Q: A phenylalanine on a helix of the DUF4145 domain-containing protein sits among side chains from two helices of a 68-residue minibinder. These are the starting sequences.

Target: MSFLTKLLGLDRVFSRSTVSSQTEDKIKVEWKNINILLAGKAPSQLRQALISADKCLDNALGDIVDGKTLGERLKKSQNKFDRNVYNNIWEAHKIRNSLIHESGYEPPHFMLTKGIDDLKRGLEALGVFVER

Binder: MTEKQQAAEEYIARFRYYAERGDQEGAERVHIAFHRFNVAPSEDDDLNAELFPYQKELNRLYFEYFGQ

Predicted structure:
């Protein structure tokens, strides 16, 4: 399948309905690093873990949905998630945005770990299953 | 003060109620509820600008009572 698709050049023209195996493999590798950061429990490690988890979901949605940012892709993705999962993804993404954009934003550790878990649930909804 | 700012003050008061009693789970539920209120169906910048001082204060209070 993927060999014939690549040989014929079809994978460059079509948007996907599912996350590619290449993207899934990259996400699984990155999630191992996220788990190392979570085990470290330092504030800087938890913040980096959330930023990395946000990027993983962006990469997964990037195979399926047009957009330049995760926020743009999320606005077009409501029908791909249960409502609670979708809302929780947005809540986590806003933490990530605030970490990047707002000086003096220092969320509690429990908000960072909740956000990472919510982004993981988003990946699972797209069929990407990562280890704890 | 706007209606959103009045609501934010009520979230902070509710947080203090639980935190003063050592109820960390209750305080965390209020923190989650405020964050949810802060991000609910909005453009990123507008809600963050209006409610961000309240979010910072709530974060500061959490660290004051519970550490991390």
């Amino acid at each position: 399948m993927s060999f014939l698709t690549k040989l014929l050049g079809l994978d460059r023209v079509f948007s996907r309905s599912t996350v590619s195996s290449q993207t899934e493999d990259k996400i699984k590798v990155e999630w191992k690093n996220i788990n190392i950061l979570l085990a470290g429990k330092a504030p800087s490690q938890l913040r980096q873990a959330l930023i990395s988890a946000d990027k993983c979901l962006d990469n997964a949605l990037g195979d399926i949905v047009d957009g330049k940012t995760l926020g743009e892709r999320l606005k077009k993705s409501q029908n791909k998630f249960d409502r609670n999962v979708y809302n929780n993804i947005w809540e986590a993404h806003k933490i990530r945005n605030s970490l990047i954009h707002e000086s003096g934003y220092e969320p509690p550790h429990f908000m960072l770990t909740k956000g990472i878990d919510d982004l993981k649930r988003g990946l699972e909804a797209l069929g990407v299953f990562v280890e704890r | 003060m706007t209606e959103k700012q009045q609501a934010a003050e009520e979230y902070i008061a509710r947080f203090r109620y639980y935190a003063e009693r050592g109820d960390q789970e209750g305080a965390e539920r209020v923190h989650i509820a405020f964050h949810r209120f802060n991000v609910a169906p909005s453009e990123d910048d507008d809600l963050n600008a209006e409610l961000f001082p309240y979010q910072k204060e709530l974060n500061r209070l959490y660290f004051e009572y519970f550490g991390q």

What surrounds that ring?

A: The target's Phe110 forms a nonpolar patch with Pro108 and Met111, near the charged Glu91 and Lys114. The binder's second helix covers this area, while its third follows the target loop from Glu102 to Pro108. All structures and effects here come from computation, with nothing measured experimentally.

Q: The starting design is the first incumbent. What happens when binder Val39, which rests against target Lys94 from the second helix, goes to Lys?

A: Predicted affinity falls. The lysine only grazes Lys94, binder His35 rearranges its hydrogen bonds, and binder Arg36 loses its salt bridge to target Glu91. A positive charge may be unwelcome beside Lys94.

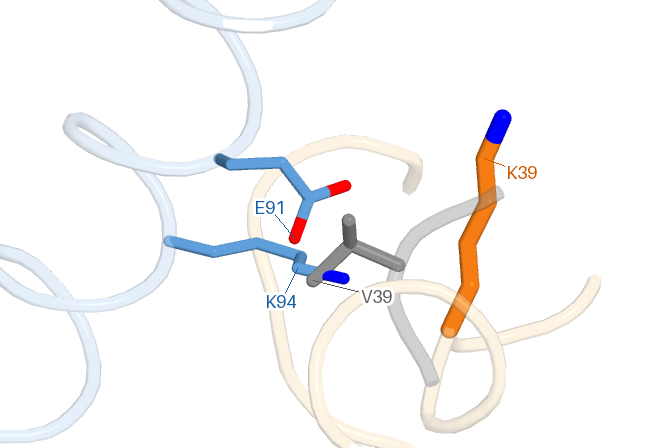
Val39 to Lys, with the old side chain gray, the new one orange, and target Glu91 and Lys94 blue. The close-ups each come from a single predicted structure, whose polar contacts are dashed; a bond that most other predictions lack is treated as absent in the text.

Q: The binder's terminal Gln68 touches target His109, and their backbones share a hydrogen bond. What about Gln68 to Met?

A: Predicted affinity holds level, and a tie leaves the incumbent in place. Methionine keeps both interactions, plausibly because a backbone bond needs no particular side chain.

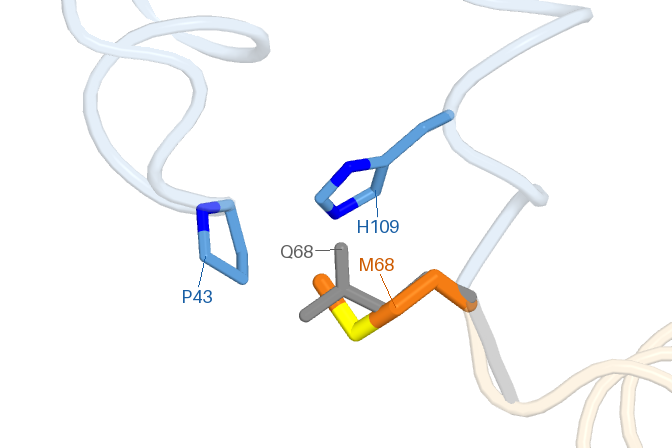
Gln68 to Met, with target Pro43 and His109.

Q: In the binder's third helix, Asn59 lies against target Glu106 and hydrogen-bonds to its backbone. How does Asn59 to Leu fare?

A: It brings a large predicted loss. No reliable bound arrangement emerges, so the new contacts are unknown. Leucine's side chain cannot make that hydrogen bond, which may be the cause.

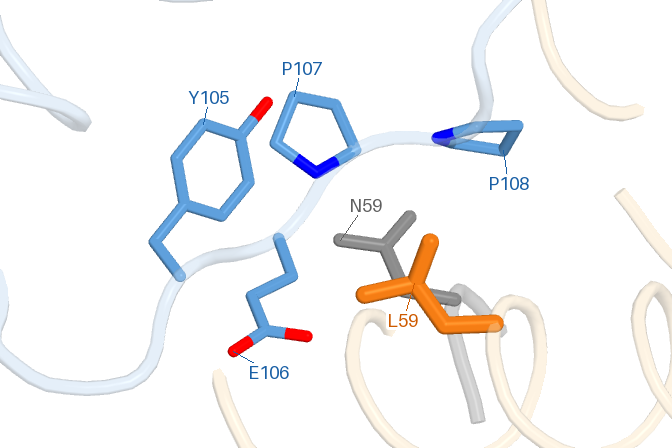
Asn59 to Leu, with target Tyr105, Glu106, Pro107 and Pro108.

Q: Second-helix His35 touches target Glu91, Ile95 and Met111, hydrogen-bonding to the Glu91 backbone. And His35 to Tyr?

A: That is predicted to weaken binding. Tyrosine keeps those contacts and adds a bond to the Ile95 backbone, while binder Asp44 pairs with target Lys75. The contacts do not explain the loss.

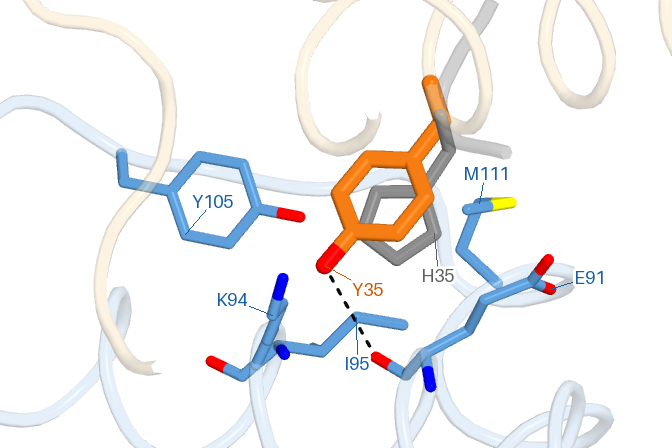
His35 to Tyr, with target Glu91, Ile95 and Met111 among its neighbors.

Q: On the same helix, Arg36 forms a salt bridge with target Glu91 but sits near the positive Lys114. What does Arg36 to Asp do?

A: Predicted affinity falls sharply. Aspartate sets a negative charge against Glu91, binder His35 loses its bond to that residue's backbone, and binder Asn59 loses some contact with target Glu106. Trading attraction for repulsion probably contributes.

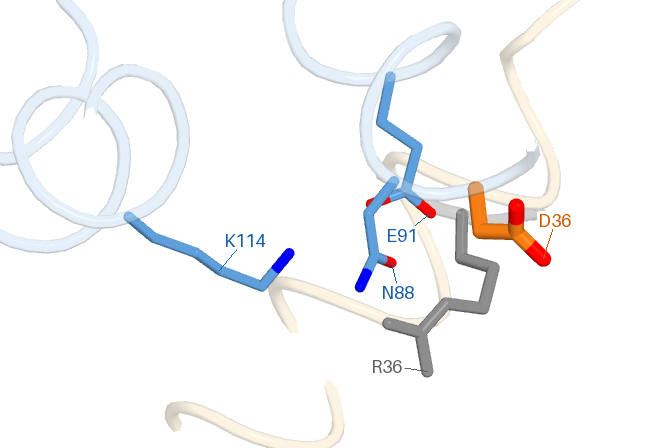
Arg36 to Asp, with target Asn88, Glu91 and Lys114.

Q: A turn away, binder Ile32 leans on target Phe110 and Lys114. What follows from Ile32 to Met?

A: There is no clear predicted difference. Methionine reaches both partners and seems an adequate nonpolar substitute, though binder Gln55 slips off target Tyr105.

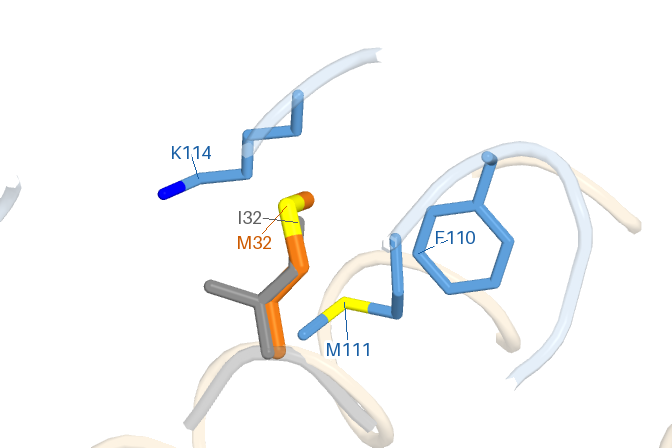
Ile32 to Met, with target Phe110, Met111 and Lys114.

Q: And Ile32 to Asp, starting from those same Phe110 and Lys114 contacts?

A: This is a predicted loss, despite new salt bridges from the aspartate to Lys114 and from binder Asp45 to target Lys75. The side chain leaves Phe110 and lies near the target's negative Glu91, which likely outweighs them.

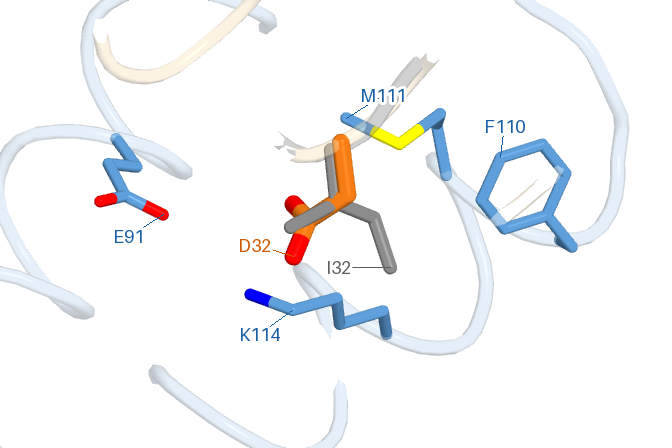
Ile32 to Asp, with target Glu91, Phe110, Met111 and Lys114.

Q: Third-helix Phe63 touches target Glu106. How about Phe63 to Met?

A: Predicted affinity stays about the same. Methionine makes no lasting target contact, while binder Leu47 meets target Lys94. The ring apparently contributes little.

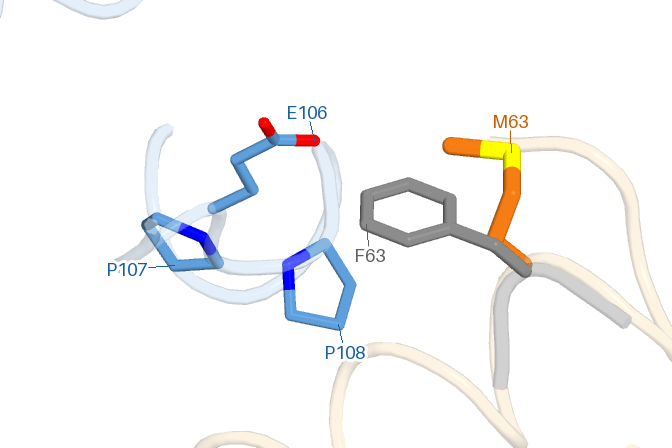
Phe63 to Met, with target Glu106, Pro107 and Pro108.

Q: Lys56, on that helix too, just brushes target Gly104. What comes of Lys56 to Ser?

A: The round is a predicted tie. Serine also skims Gly104, suggesting little is at stake in that contact. Binder Leu47 gains target Lys94, and binder Gln55 loses target Tyr105.

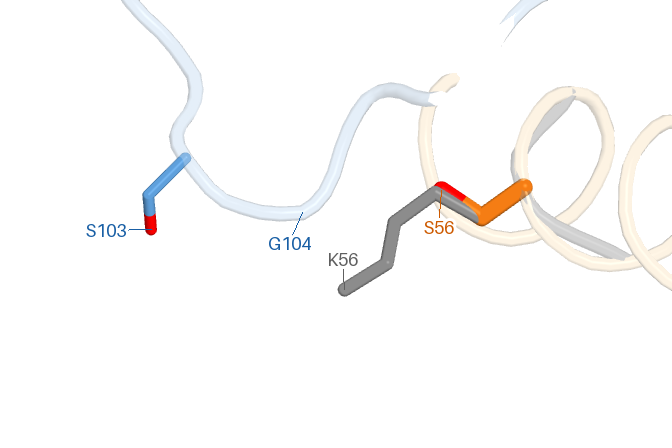
Lys56 to Ser, with target Ser103 and Gly104.

Q: What about Arg36 to Asn, at the binder's salt bridge to target Glu91?

A: It is predicted to weaken binding greatly. Asparagine still touches Glu91 but forms no salt bridge. Since it is neutral, losing the positive charge appears costly even without added repulsion.

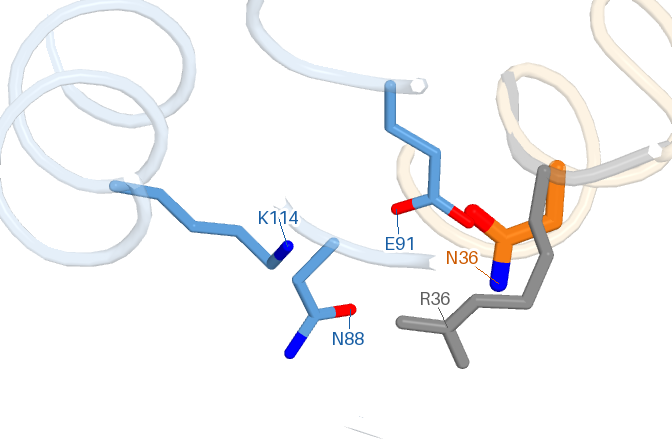
Arg36 to Asn, with target Asn88, Glu91 and Lys114.

Q: Asn48, in a binder loop, has no stable target contact. What does Asn48 to His bring?

A: Predicted affinity hardly moves. Histidine only just reaches target Ser98, probably too lightly to matter, and binder Gln55 again leaves target Tyr105.

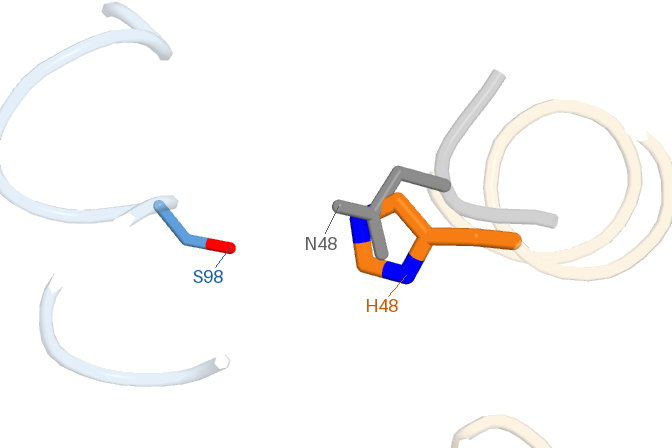
Asn48 to His, with target Ser98.

Q: And Arg36 to Leu, again replacing the partner of target Glu91?

A: The predicted loss is large. Leucine lies against Glu91, but the salt bridge goes, as does binder His35's bond to the Glu91 backbone. Nonpolar bulk seems no replacement for arginine's charge and reach.

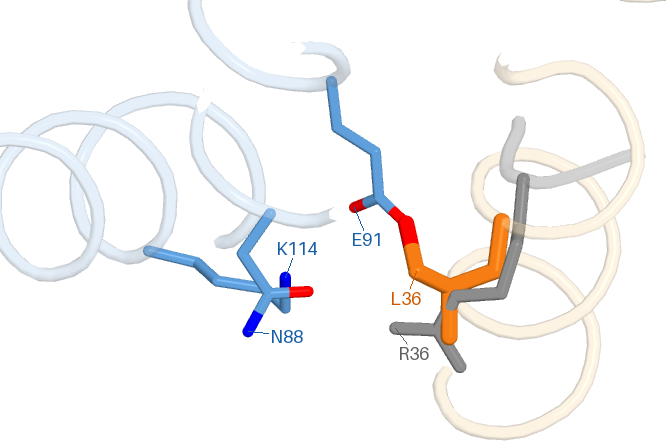
Arg36 to Leu, with target Asn88, Glu91 and Lys114.

Q: How does Lys56 to Val do, where the binder's lysine grazes target Gly104?

A: Predicted binding is essentially unchanged. Valine touches Gly104 just as faintly, so this position seems tolerant in the incumbent, which is still the starting design.

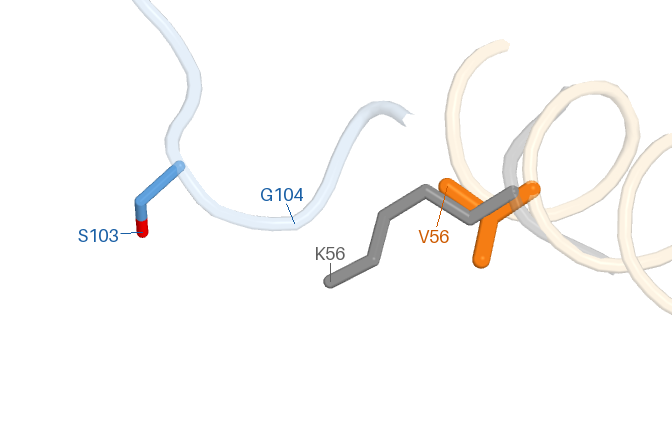
Lys56 to Val, with target Ser103 and Gly104.

Q: Second-helix His31 sits against target Pro108 and Phe110. What happens with His31 to Phe?

A: Predicted affinity rises, and this design becomes the incumbent. Phenylalanine keeps both partners and adds target Met111, so a larger, less polar ring probably suits the patch better. Binder Leu47 also meets target Lys94, while binder Gln55 leaves target Tyr105.

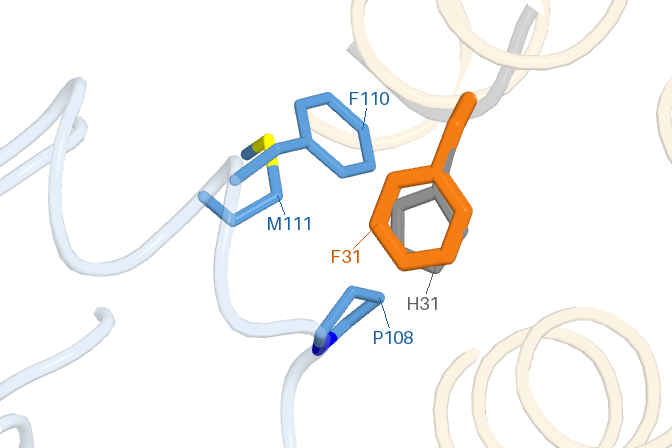
His31 to Phe, with target Pro108, Phe110 and Met111.

Q: Beside the new Phe31, Ile32 still contacts target Phe110 and Lys114. What about Ile32 to Trp?

A: Predicted affinity falls steeply. Tryptophan touches target Glu91, Met111 and Lys114 but misses Phe110, perhaps being too bulky to fit there. Aspartate also gives up Phe110, whereas the tolerated methionine keeps it.

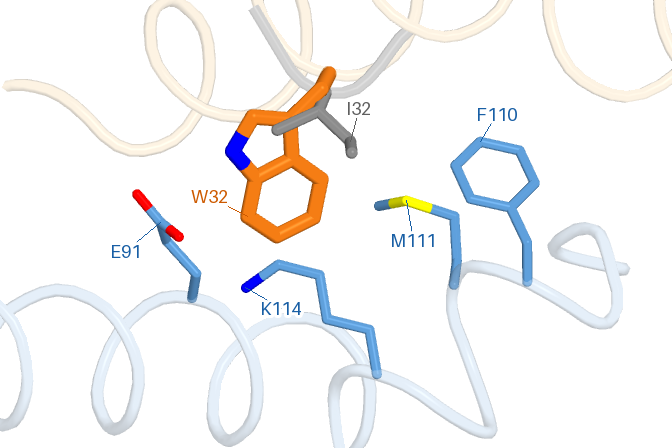
Ile32 to Trp, with target Glu91, Phe110, Met111 and Lys114.

Q: Third-helix Phe52 rests on target Glu102 and Tyr105. What does Phe52 to Met do?

A: It is predicted to strengthen binding, and it joins Phe31 in the incumbent. Methionine keeps both contacts, binder Gln55 regains Tyr105, and binder Lys56 forms a salt bridge with Glu102. A slimmer, flexible side chain may let its neighbors settle against the target loop.

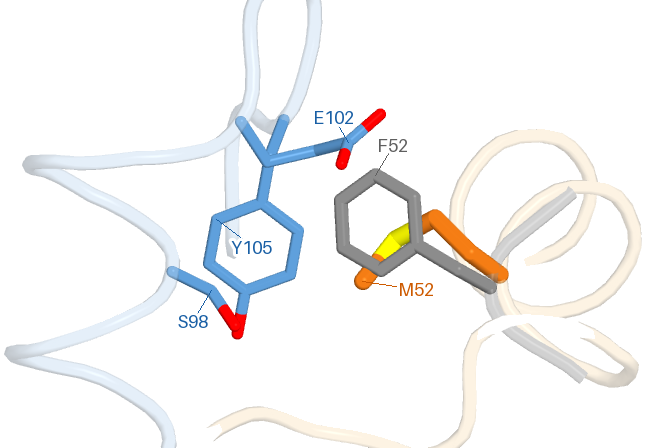
Phe52 to Met, with target Ser98, Glu102 and Tyr105.

Q: In this incumbent, Phe63 has no persistent target contact. How does Phe63 to Arg fare?

A: Predicted affinity is about level. Arginine lies against target Glu106, making a salt bridge and a hydrogen bond to its backbone. The cost of shedding water and immobilizing a long side chain may cancel the benefit.

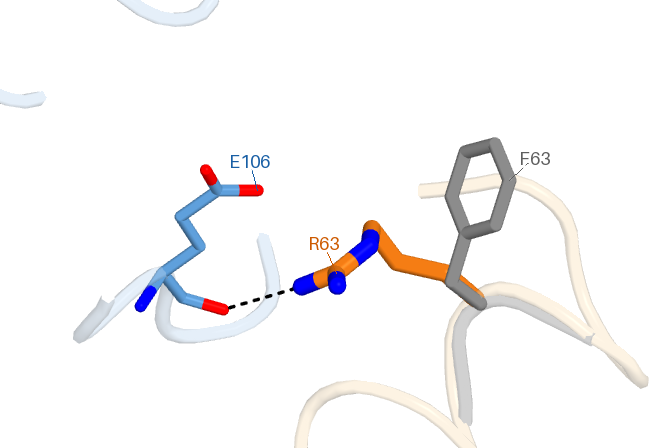
Phe63 to Arg, with target Glu106.

Q: Tyr11, in the binder's first helix, also lacks a regular target partner. And Tyr11 to Leu?

A: Neither gain nor loss is predicted, presumably because leucine stays off the interface too. Elsewhere, binder Phe63 meets target Pro107.

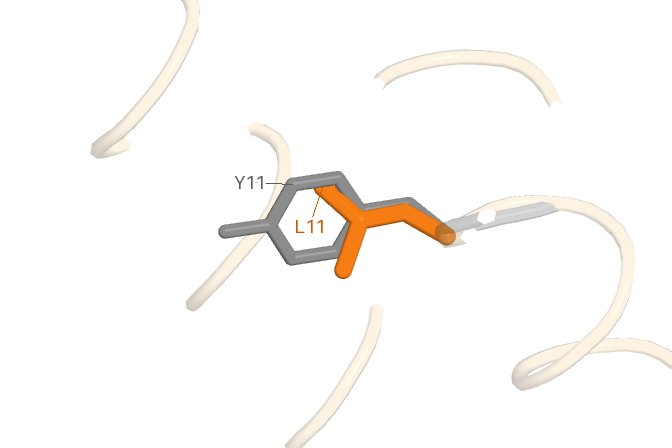
Tyr11 to Leu, with no target residue near enough to draw.

Q: Second-helix Glu28 touches target Phe110. What follows from Glu28 to Gln?

A: Predicted binding is much the same. Glutamine keeps that contact, suggesting the charge is dispensable, and binder Phe63 again meets target Pro107.

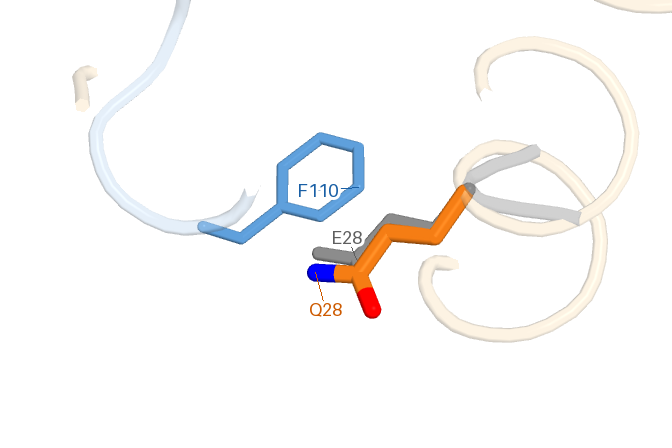
Glu28 to Gln, with target Phe110.

Q: Which design is best overall?

A: The incumbent carrying His31 to Phe and Phe52 to Met, with a large predicted gain over the start and a confidently modelled interface.

Its sequence is: MTEKQQAAEEYIARFRYYAERGDQEGAERVFIAFHRFNVAPSEDDDLNAELMPYQKELNRLYFEYFGQ

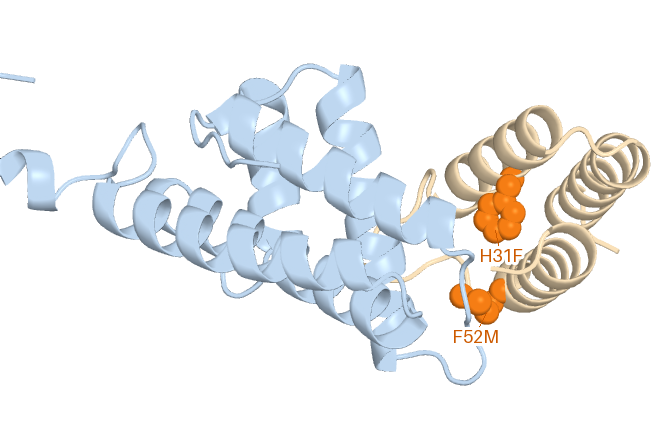
The final complex, with the target pale blue, the binder pale orange, and binder Phe31 and Met52 as orange spheres.

Q: What does this target want from a binder?

A: On the binder's second helix, the predictions favor a nonpolar ring at 31 against target Pro108, Phe110 and Met111, and a medium-sized nonpolar residue at 32 that reaches Phe110. They also favor His35 and especially Arg36 at target Glu91, with Val39 beside target Lys94.

On the third helix, they favor flexible Met52 against target Glu102 and Tyr105, and Asn59 bonding to the target's Glu106 backbone. Binder Lys56 pairs with Glu102 once Met52 is present, so its earlier tolerance may no longer hold. Binder Tyr62 on the nonpolar patch and the binder's acidic loop from 43 to 46 also make contacts, but remain untested.

The predictions disfavor replacing Arg36 with acidic or neutral residues, and likewise Asp or Trp at 32, Tyr at 35, Lys at 39 and Leu at 59. An extra hydrogen bond or salt bridge alone does not ensure a predicted gain.